An aspartate sits on a helix of Csx16, a CRISPR-associated protein from Gammaproteobacteria, offering a charged hydrogen-bond partner amid leucine and alanine side chains. That helix, a nearby strand and the adjoining loops form the site for a nanobody.

Target: MTTLFVSRHPGALDWAAGEGLAVDAVIAHLDPQTIQPGDVVIGTLPIHLAARVCERGGRYLHLSLELPPDWRGRELSAADLRRFGARLEEYRVIPIAADPLRPD

Starting nanobody: QVQLQESGGGLVQAGGSLRLSCAASGSDFSIILMGWYRQAPGKQRELVAAITSRGNPLYANSVKGRFTISRDNAANTVYLQMNSLKPEDTAVYYCNVLVQGRGDDVEEYWGQGTQVTVSS

The predicted pose of the binder on its target:
Amino acid sequence: MTTLFVSRHPGALDWAAGEGLAVDAVIAHLDPQTIQPGDVVIGTLPIHLAARVCERGGRYLHLSLELPPDWRGRELSAADLRRFGARLEEYRVIPIAADPLRPD
Amino acid sequence: QVQLQESGGGLVQAGGSLRLSCAASGSDFSIILMGWYRQAPGKQRELVAAITSRGNPLYANSVKGRFTISRDNAANTVYLQMNSLKPEDTAVYYCNVLVQGRGDDVEEYWGQGTQVTVSS
Repeated sequence: MTTLFVSRHPGALDWAAGEGLAVDAVIAHLDPQTIQPGDVVIGTLPIHLAARVCERGGRYLHLSLELPPDWRGRELSAADLRRFGARLEEYRVIPIAADPLRPD
Repeated sequence: QVQLQESGGGLVQAGGSLRLSCAASGSDFSIILMGWYRQAPGKQRELVAAITSRGNPLYANSVKGRFTISRDNAANTVYLQMNSLKPEDTAVYYCNVLVQGRGDDVEEYWGQGTQVTVSS
């Protein structure tokens, strides 16, 4: 079991440190082909990458927060993350259909 | 490009101490995260400790309380003080740096590794 924290944002890294999270790697960009069954991925992945993690037998822990619209794209400190309710929530993401709007 | 120079490895008896250092040099970069990974023979490389640009450390559970990471931002240098060393700490230790280049590009750099051997 390998626990990966996927983030390039200093505030998220500071938050993880303050929470005392134990992780086996910190990476800026996830290549989902490297995921092994039983791996744990923590981050704010796009939904399709989270689905790939789950498809390969990994667990996805989302760094969830209640971000006001005016704060989107801003660099958030660890204090900002706590202010906006940062927490880990586990999701099992499953795609339902490929190309659902494409005619056959 | 960023170049990393590691030092401080070696052989030590169990219960002993070592201090690793890693200096980052190069042009036109901003360091996001500095730290060490280690790899023992037959095992995957694993994080040991990392420290953010604001000085907030992150440790693997196996080293908490025994290892201390610190950094000198002016020198772009990170230090790992390793106390109460155990034979299980025997590994090649790799300096690792995440940098923000121009724009939003994030680049990862690795040192060549330094051997730490802890004898019983």

Every structure and outcome here is computed, so the effects on binding are predictions, however plausible they look. Numbering runs sequentially along each chain, without an antibody scheme.

At the start, the nanobody's CDR2 loop covers the helix around the target's Asp14, its framework lies along the target's Asp24 to Val26, and CDR3 reaches the target's Arg8. Each new design alters the working design, the best so far.

## L58K/D104E

L58K/D104E, in CDR2 and CDR3, is predicted to bind far worse. The nanobody's Leu58 rests on the target's Ala16 and Ala17, and Asp104 makes a backbone hydrogen bond with the target's Arg8. The variant has no reliable binding pose. Lysine's charge may suit the alanines poorly, though either change could be responsible.

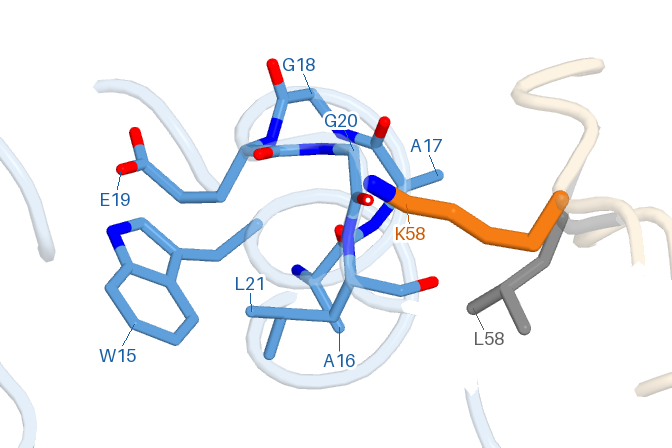
L58K overlaid on the earlier pose near target Ala16 and Ala17, with the old side chain gray, the new one orange and target residues blue. The close-ups each come from a single predicted structure, whose polar contacts are dashed; some don't hold up in repeat predictions, and the text doesn't count them.

## T52Q/L58W

For T52Q/L58W, both in CDR2, the predicted effect is strongly negative. The nanobody's Thr52 fits against the target's Leu13 and Asp14, hydrogen bonding to the latter. Both replacements are bulkier and may crowd the helix, but with no convincing pose, their effects cannot be separated.

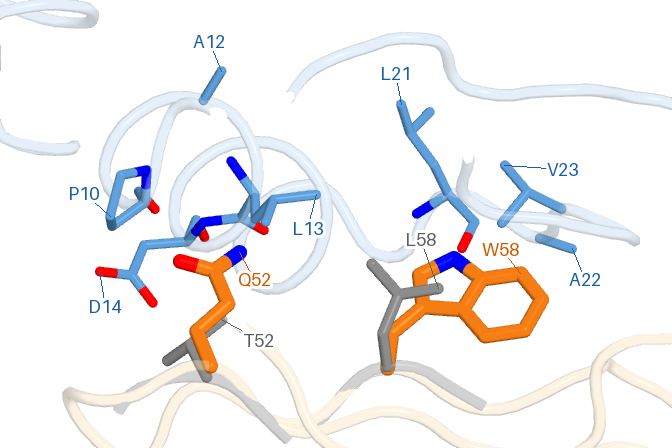
T52Q/L58W overlaid on the earlier pose, near target Leu13 and Asp14.

## R54P

R54P, in CDR2, is predicted to be neutral. Proline leans on the target's Asp14 much as arginine does, suggesting that the positive charge adds little here. The working design keeps arginine.

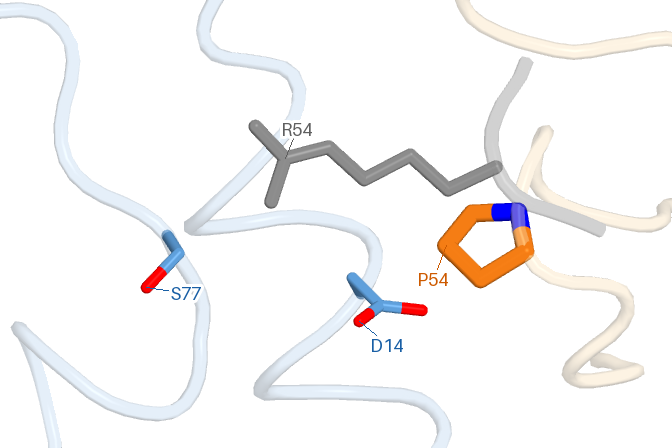
R54P with target Asp14 and Ser77.

## I32T/L33G

Predicted binding is much weaker with I32T/L33G in CDR1. The nanobody's Ile32 covers the target's Pro10, and Leu33 covers its Val26. Shrinking both removes nonpolar surface, which may be why the model cannot place the variant with confidence.

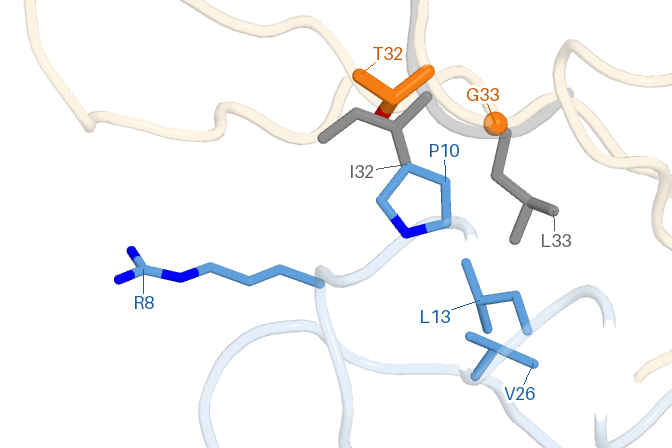
I32T/L33G overlaid on the earlier pose, near target Pro10 and Val26.

## I32S/P57M

I32S/P57M is predicted to be highly deleterious. Serine replaces the CDR1 isoleucine lying on the target's Pro10, while methionine replaces a CDR2 proline that only grazes the target's Ala17. No dependable pose emerges. Lost hydrophobic contact is a plausible cause, though not an isolated one.

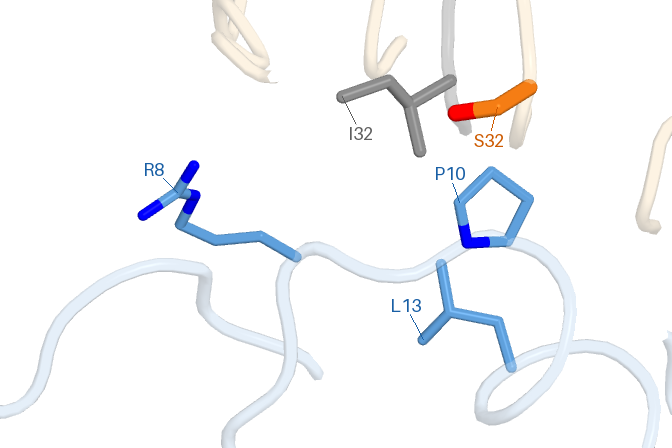
I32S with target Arg8, Pro10 and Leu13.

## D104T/V106L

The CDR3 pair D104T/V106L is predicted to bind much worse. The nanobody's Val106 nestles against the target's Arg8 and Ala28, close to the backbone hydrogen bond from Asp104. The variant's pose is uncertain; perhaps the longer leucine does not fit.

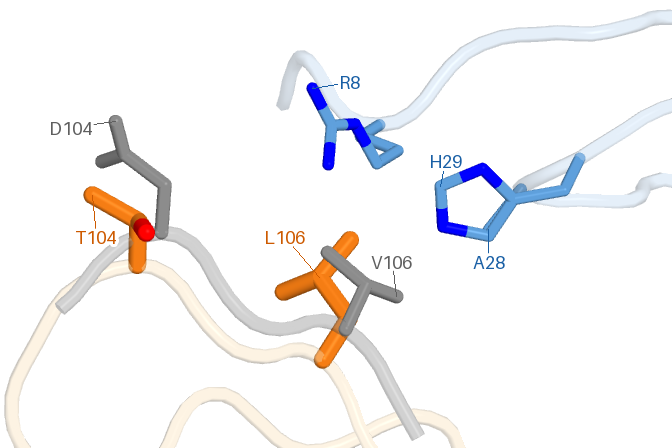
D104T/V106L with target Arg8, Ala28 and His29.

## D104Q/V106L

With D104Q/V106L, the predicted effect is again strongly negative, and the pose again unsettled. The shared leucine beside the target's Arg8 and Ala28 is a suspect, but both designs also remove the negative charge at nanobody position 104.

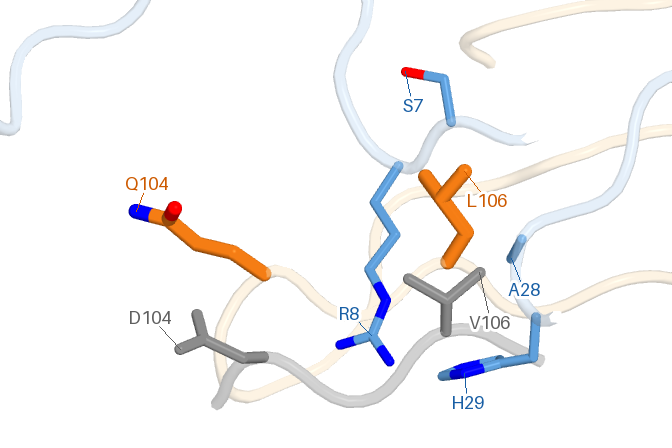
D104Q/V106L with target Ser7, Arg8, Ala28 and His29.

## D104E

D104E alone is predicted to be harmless, though no improvement, and is not kept. Glutamate only brushes the target's Arg8, so the backbone hydrogen bond seems dispensable. A like-charge encounter between the nanobody's Glu46 and the target's Asp24 also disappears. This result points to L58K as the likelier problem in the first design.

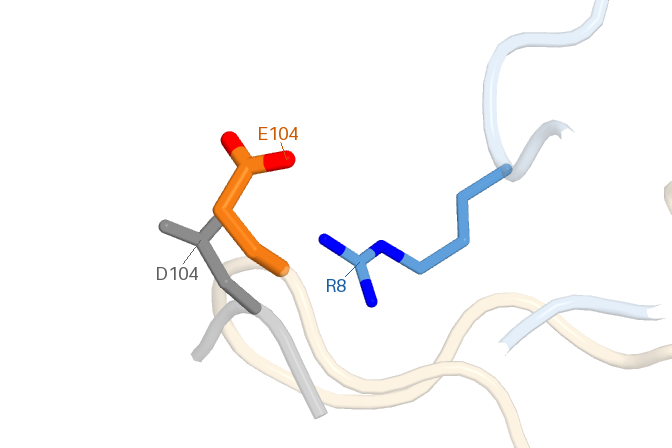
D104E with target Arg8.

## P57F

P57F is predicted to be harmful. The nanobody's Pro57 hardly reaches the target's Ala17, yet phenylalanine leaves no trustworthy pose. So faint a contact does not explain the loss, though a bulky ring may be awkward in this part of CDR2.

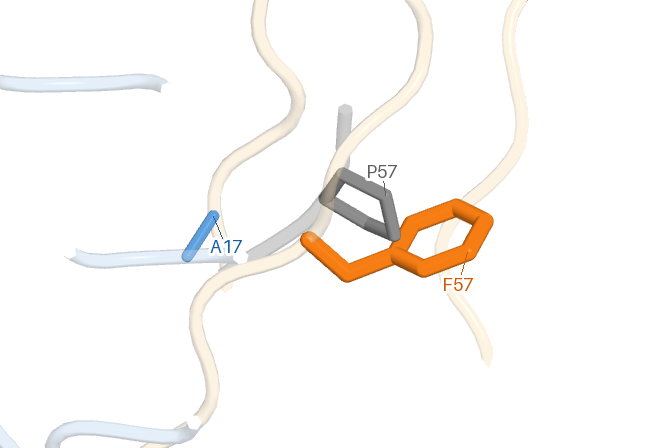
P57F with target Ala17.

## Y59D

Predicted binding is about the same with Y59D in CDR2, which is set aside. Tyrosine skims the target's Leu21 and Ala22, and aspartate skims these and Val23, consistent with a peripheral position. The nanobody's Glu46 leaves the target's Asp24, and its Asp104 loses the bond to the target's Arg8.

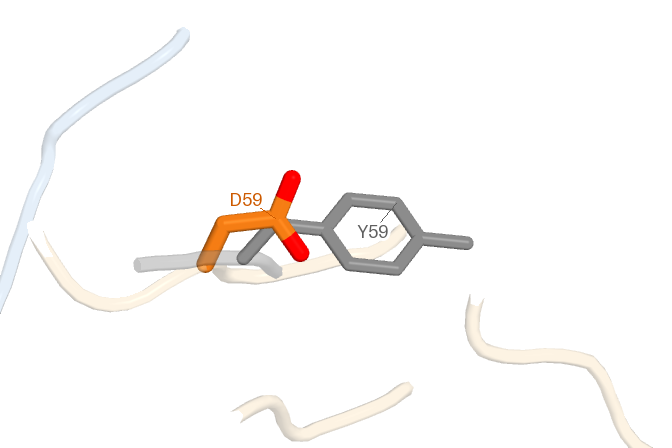
Y59D, with no target residue close enough to be drawn.

## L58F

L58F is predicted to bind far better and becomes the working design. Phenylalanine keeps leucine's contacts with the target's Ala16 and Ala17 and extends to Val26. The flat, nonpolar ring probably fills the space between helix and strand more completely. The nanobody's Glu46 also moves off the target's Asp24, but that happens in neutral designs too.

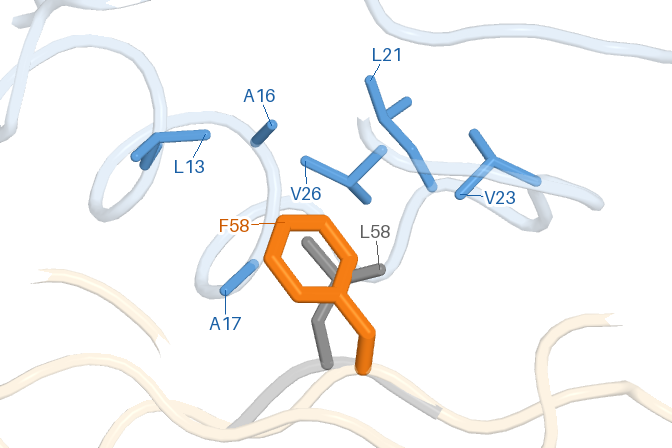
L58F among target Leu13, Ala16, Ala17, Leu21, Val23 and Val26.

## F58R

The predicted effect of F58R is strongly negative. The ring's contacts with the target's Ala16, Ala17 and Val26 give way to no credible pose. Arginine has the reach, but burying its charge among these side chains is probably costly.

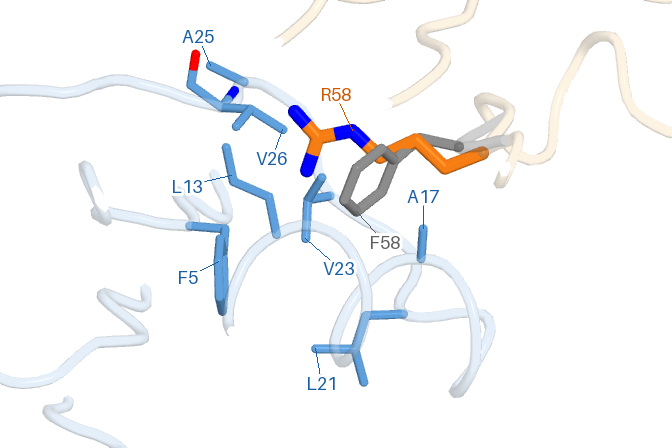
F58R overlaid on the earlier pose, near target Leu13, Ala17, Val23 and Val26.

## R54H/N56L

R54H/N56L, in CDR2, is predicted to be beneficial, and both changes join the working design. Histidine keeps arginine's contact with the target's Asp14 and adds a hydrogen bond, while leucine trades asparagine's hydrogen bond to that aspartate for packing. The swapped roles may enclose it better, but neither change can be credited alone.

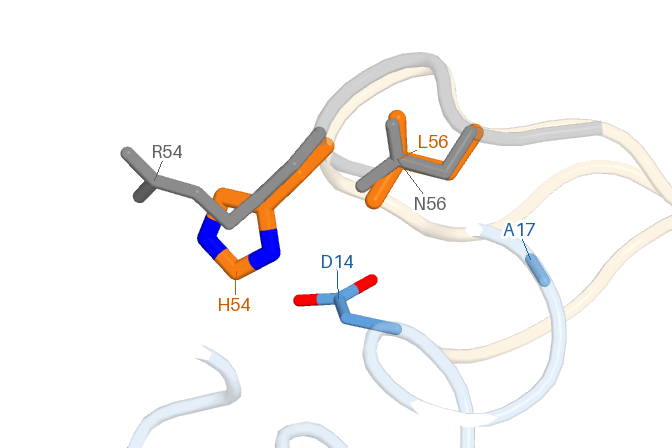
R54H/N56L with target Asp14 and Ala17.

## S53E/P57M

Predicted binding is stronger with S53E/P57M, and this CDR2 pair is carried forward. Glutamate grazes the target's Pro10, where serine has no steady contact, and methionine meets the target's Ala17 as lightly as proline. The framework's Gln44 gains a hydrogen bond to the target's Thr2. These small shifts do not clearly explain the gain, but methionine's acceptance makes I32S the likelier culprit in I32S/P57M.

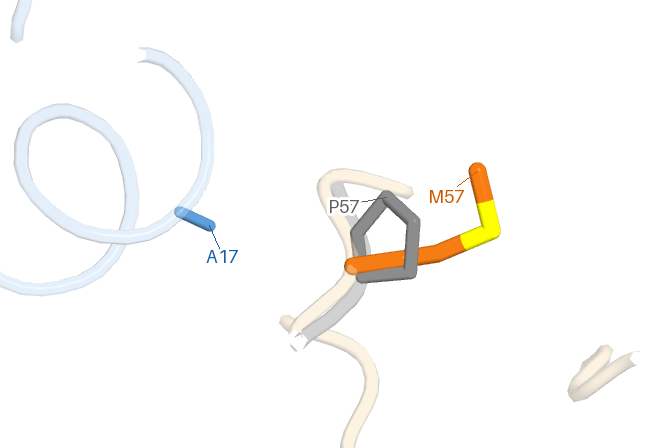
P57M with target Ala17.

## H54G/F58R

H54G/F58R is predicted to bind far worse. It removes both the histidine bonded to the target's Asp14 and the ring that now spans the target's Ala16, Ala17, Val23 and Val26, leaving no reliable pose. F58R alone is already severely harmful in the predictions, so glycine's share is unknown.

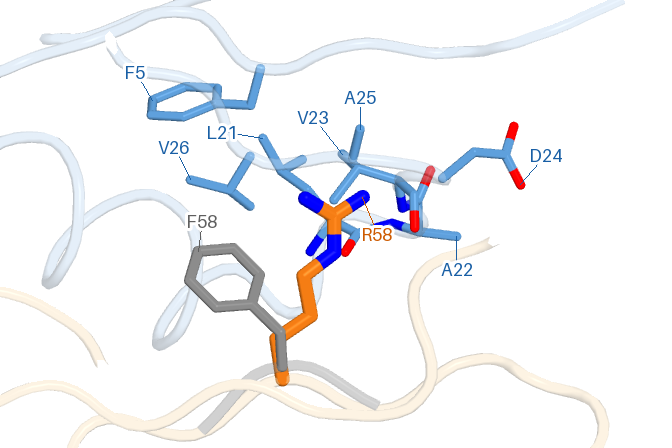
F58R overlaid on the earlier pose, near target Leu21, Val23 and Val26.

## F58L

The reversion F58L is predicted to be very harmful. Leucine holds on to the target's Ala17 but loses Ala16, Val23 and Val26, and closer contact between the nanobody's Glu53 and the target's Pro10 does not compensate. Being nonpolar is apparently not enough here: the ring's size and shape matter too.

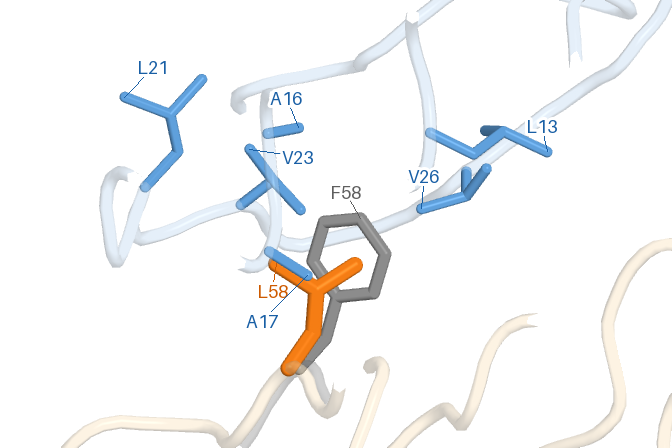
F58L among target Leu13, Ala16, Ala17, Leu21, Val23 and Val26.

## L56P

L56P is predicted to be neutral, and leucine stays. Proline lies against the target's Asp14 just as leucine does, suggesting that either nonpolar side chain can provide this contact.

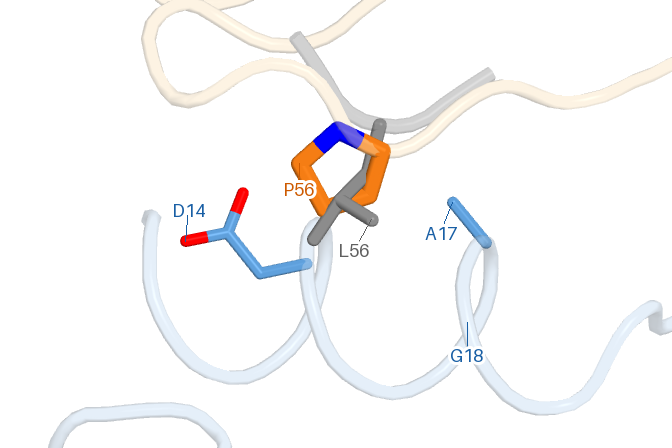
L56P with target Asp14, Ala17 and Gly18.

## What the predictions favor

The best design overall carries S53E/R54H/N56L/P57M/L58F. It has a confidently modelled interface and is predicted to bind far better than the starting nanobody.

Final nanobody: QVQLQESGGGLVQAGGSLRLSCAASGSDFSIILMGWYRQAPGKQRELVAAITEHGLMFYANSVKGRFTISRDNAANTVYLQMNSLKPEDTAVYYCNVLVQGRGDDVEEYWGQGTQVTVSS

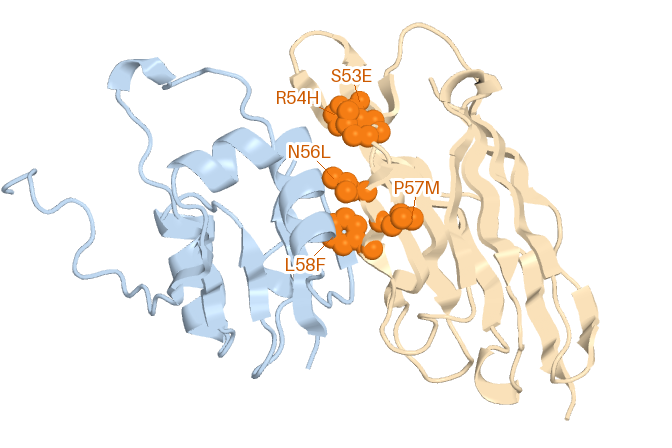
The whole final complex, with the target pale blue, the nanobody pale orange and side chains that differ from the start as orange spheres.

Above all, the predictions favor phenylalanine at nanobody position 58, covering the target's Ala16, Ala17, Val23 and Val26. Around the target's Asp14, they favor hydrogen bonds from Thr52 and His54, with leucine or proline packing from position 56. Glu53 and Met57 are favored as a pair, for unclear reasons.

The rest of the modelled interface is best preserved. The nanobody's hydrophobic Ile32 and Leu33 lie on the target's Leu13 and Val26, and its compact Val106 on the target's Arg8 and Ala28. Untested framework residues Tyr37 and Leu47 hydrogen bond to the target's backbone at Val26 and Asp24.

In the nanobody, the predictions argue against a positive charge or a return to leucine at 58, and against phenylalanine at 57. On the evidence of paired changes only, they also discourage shrinking the CDR1 hydrophobes, enlarging Val106, or combining glutamine at 52 with tryptophan at 58.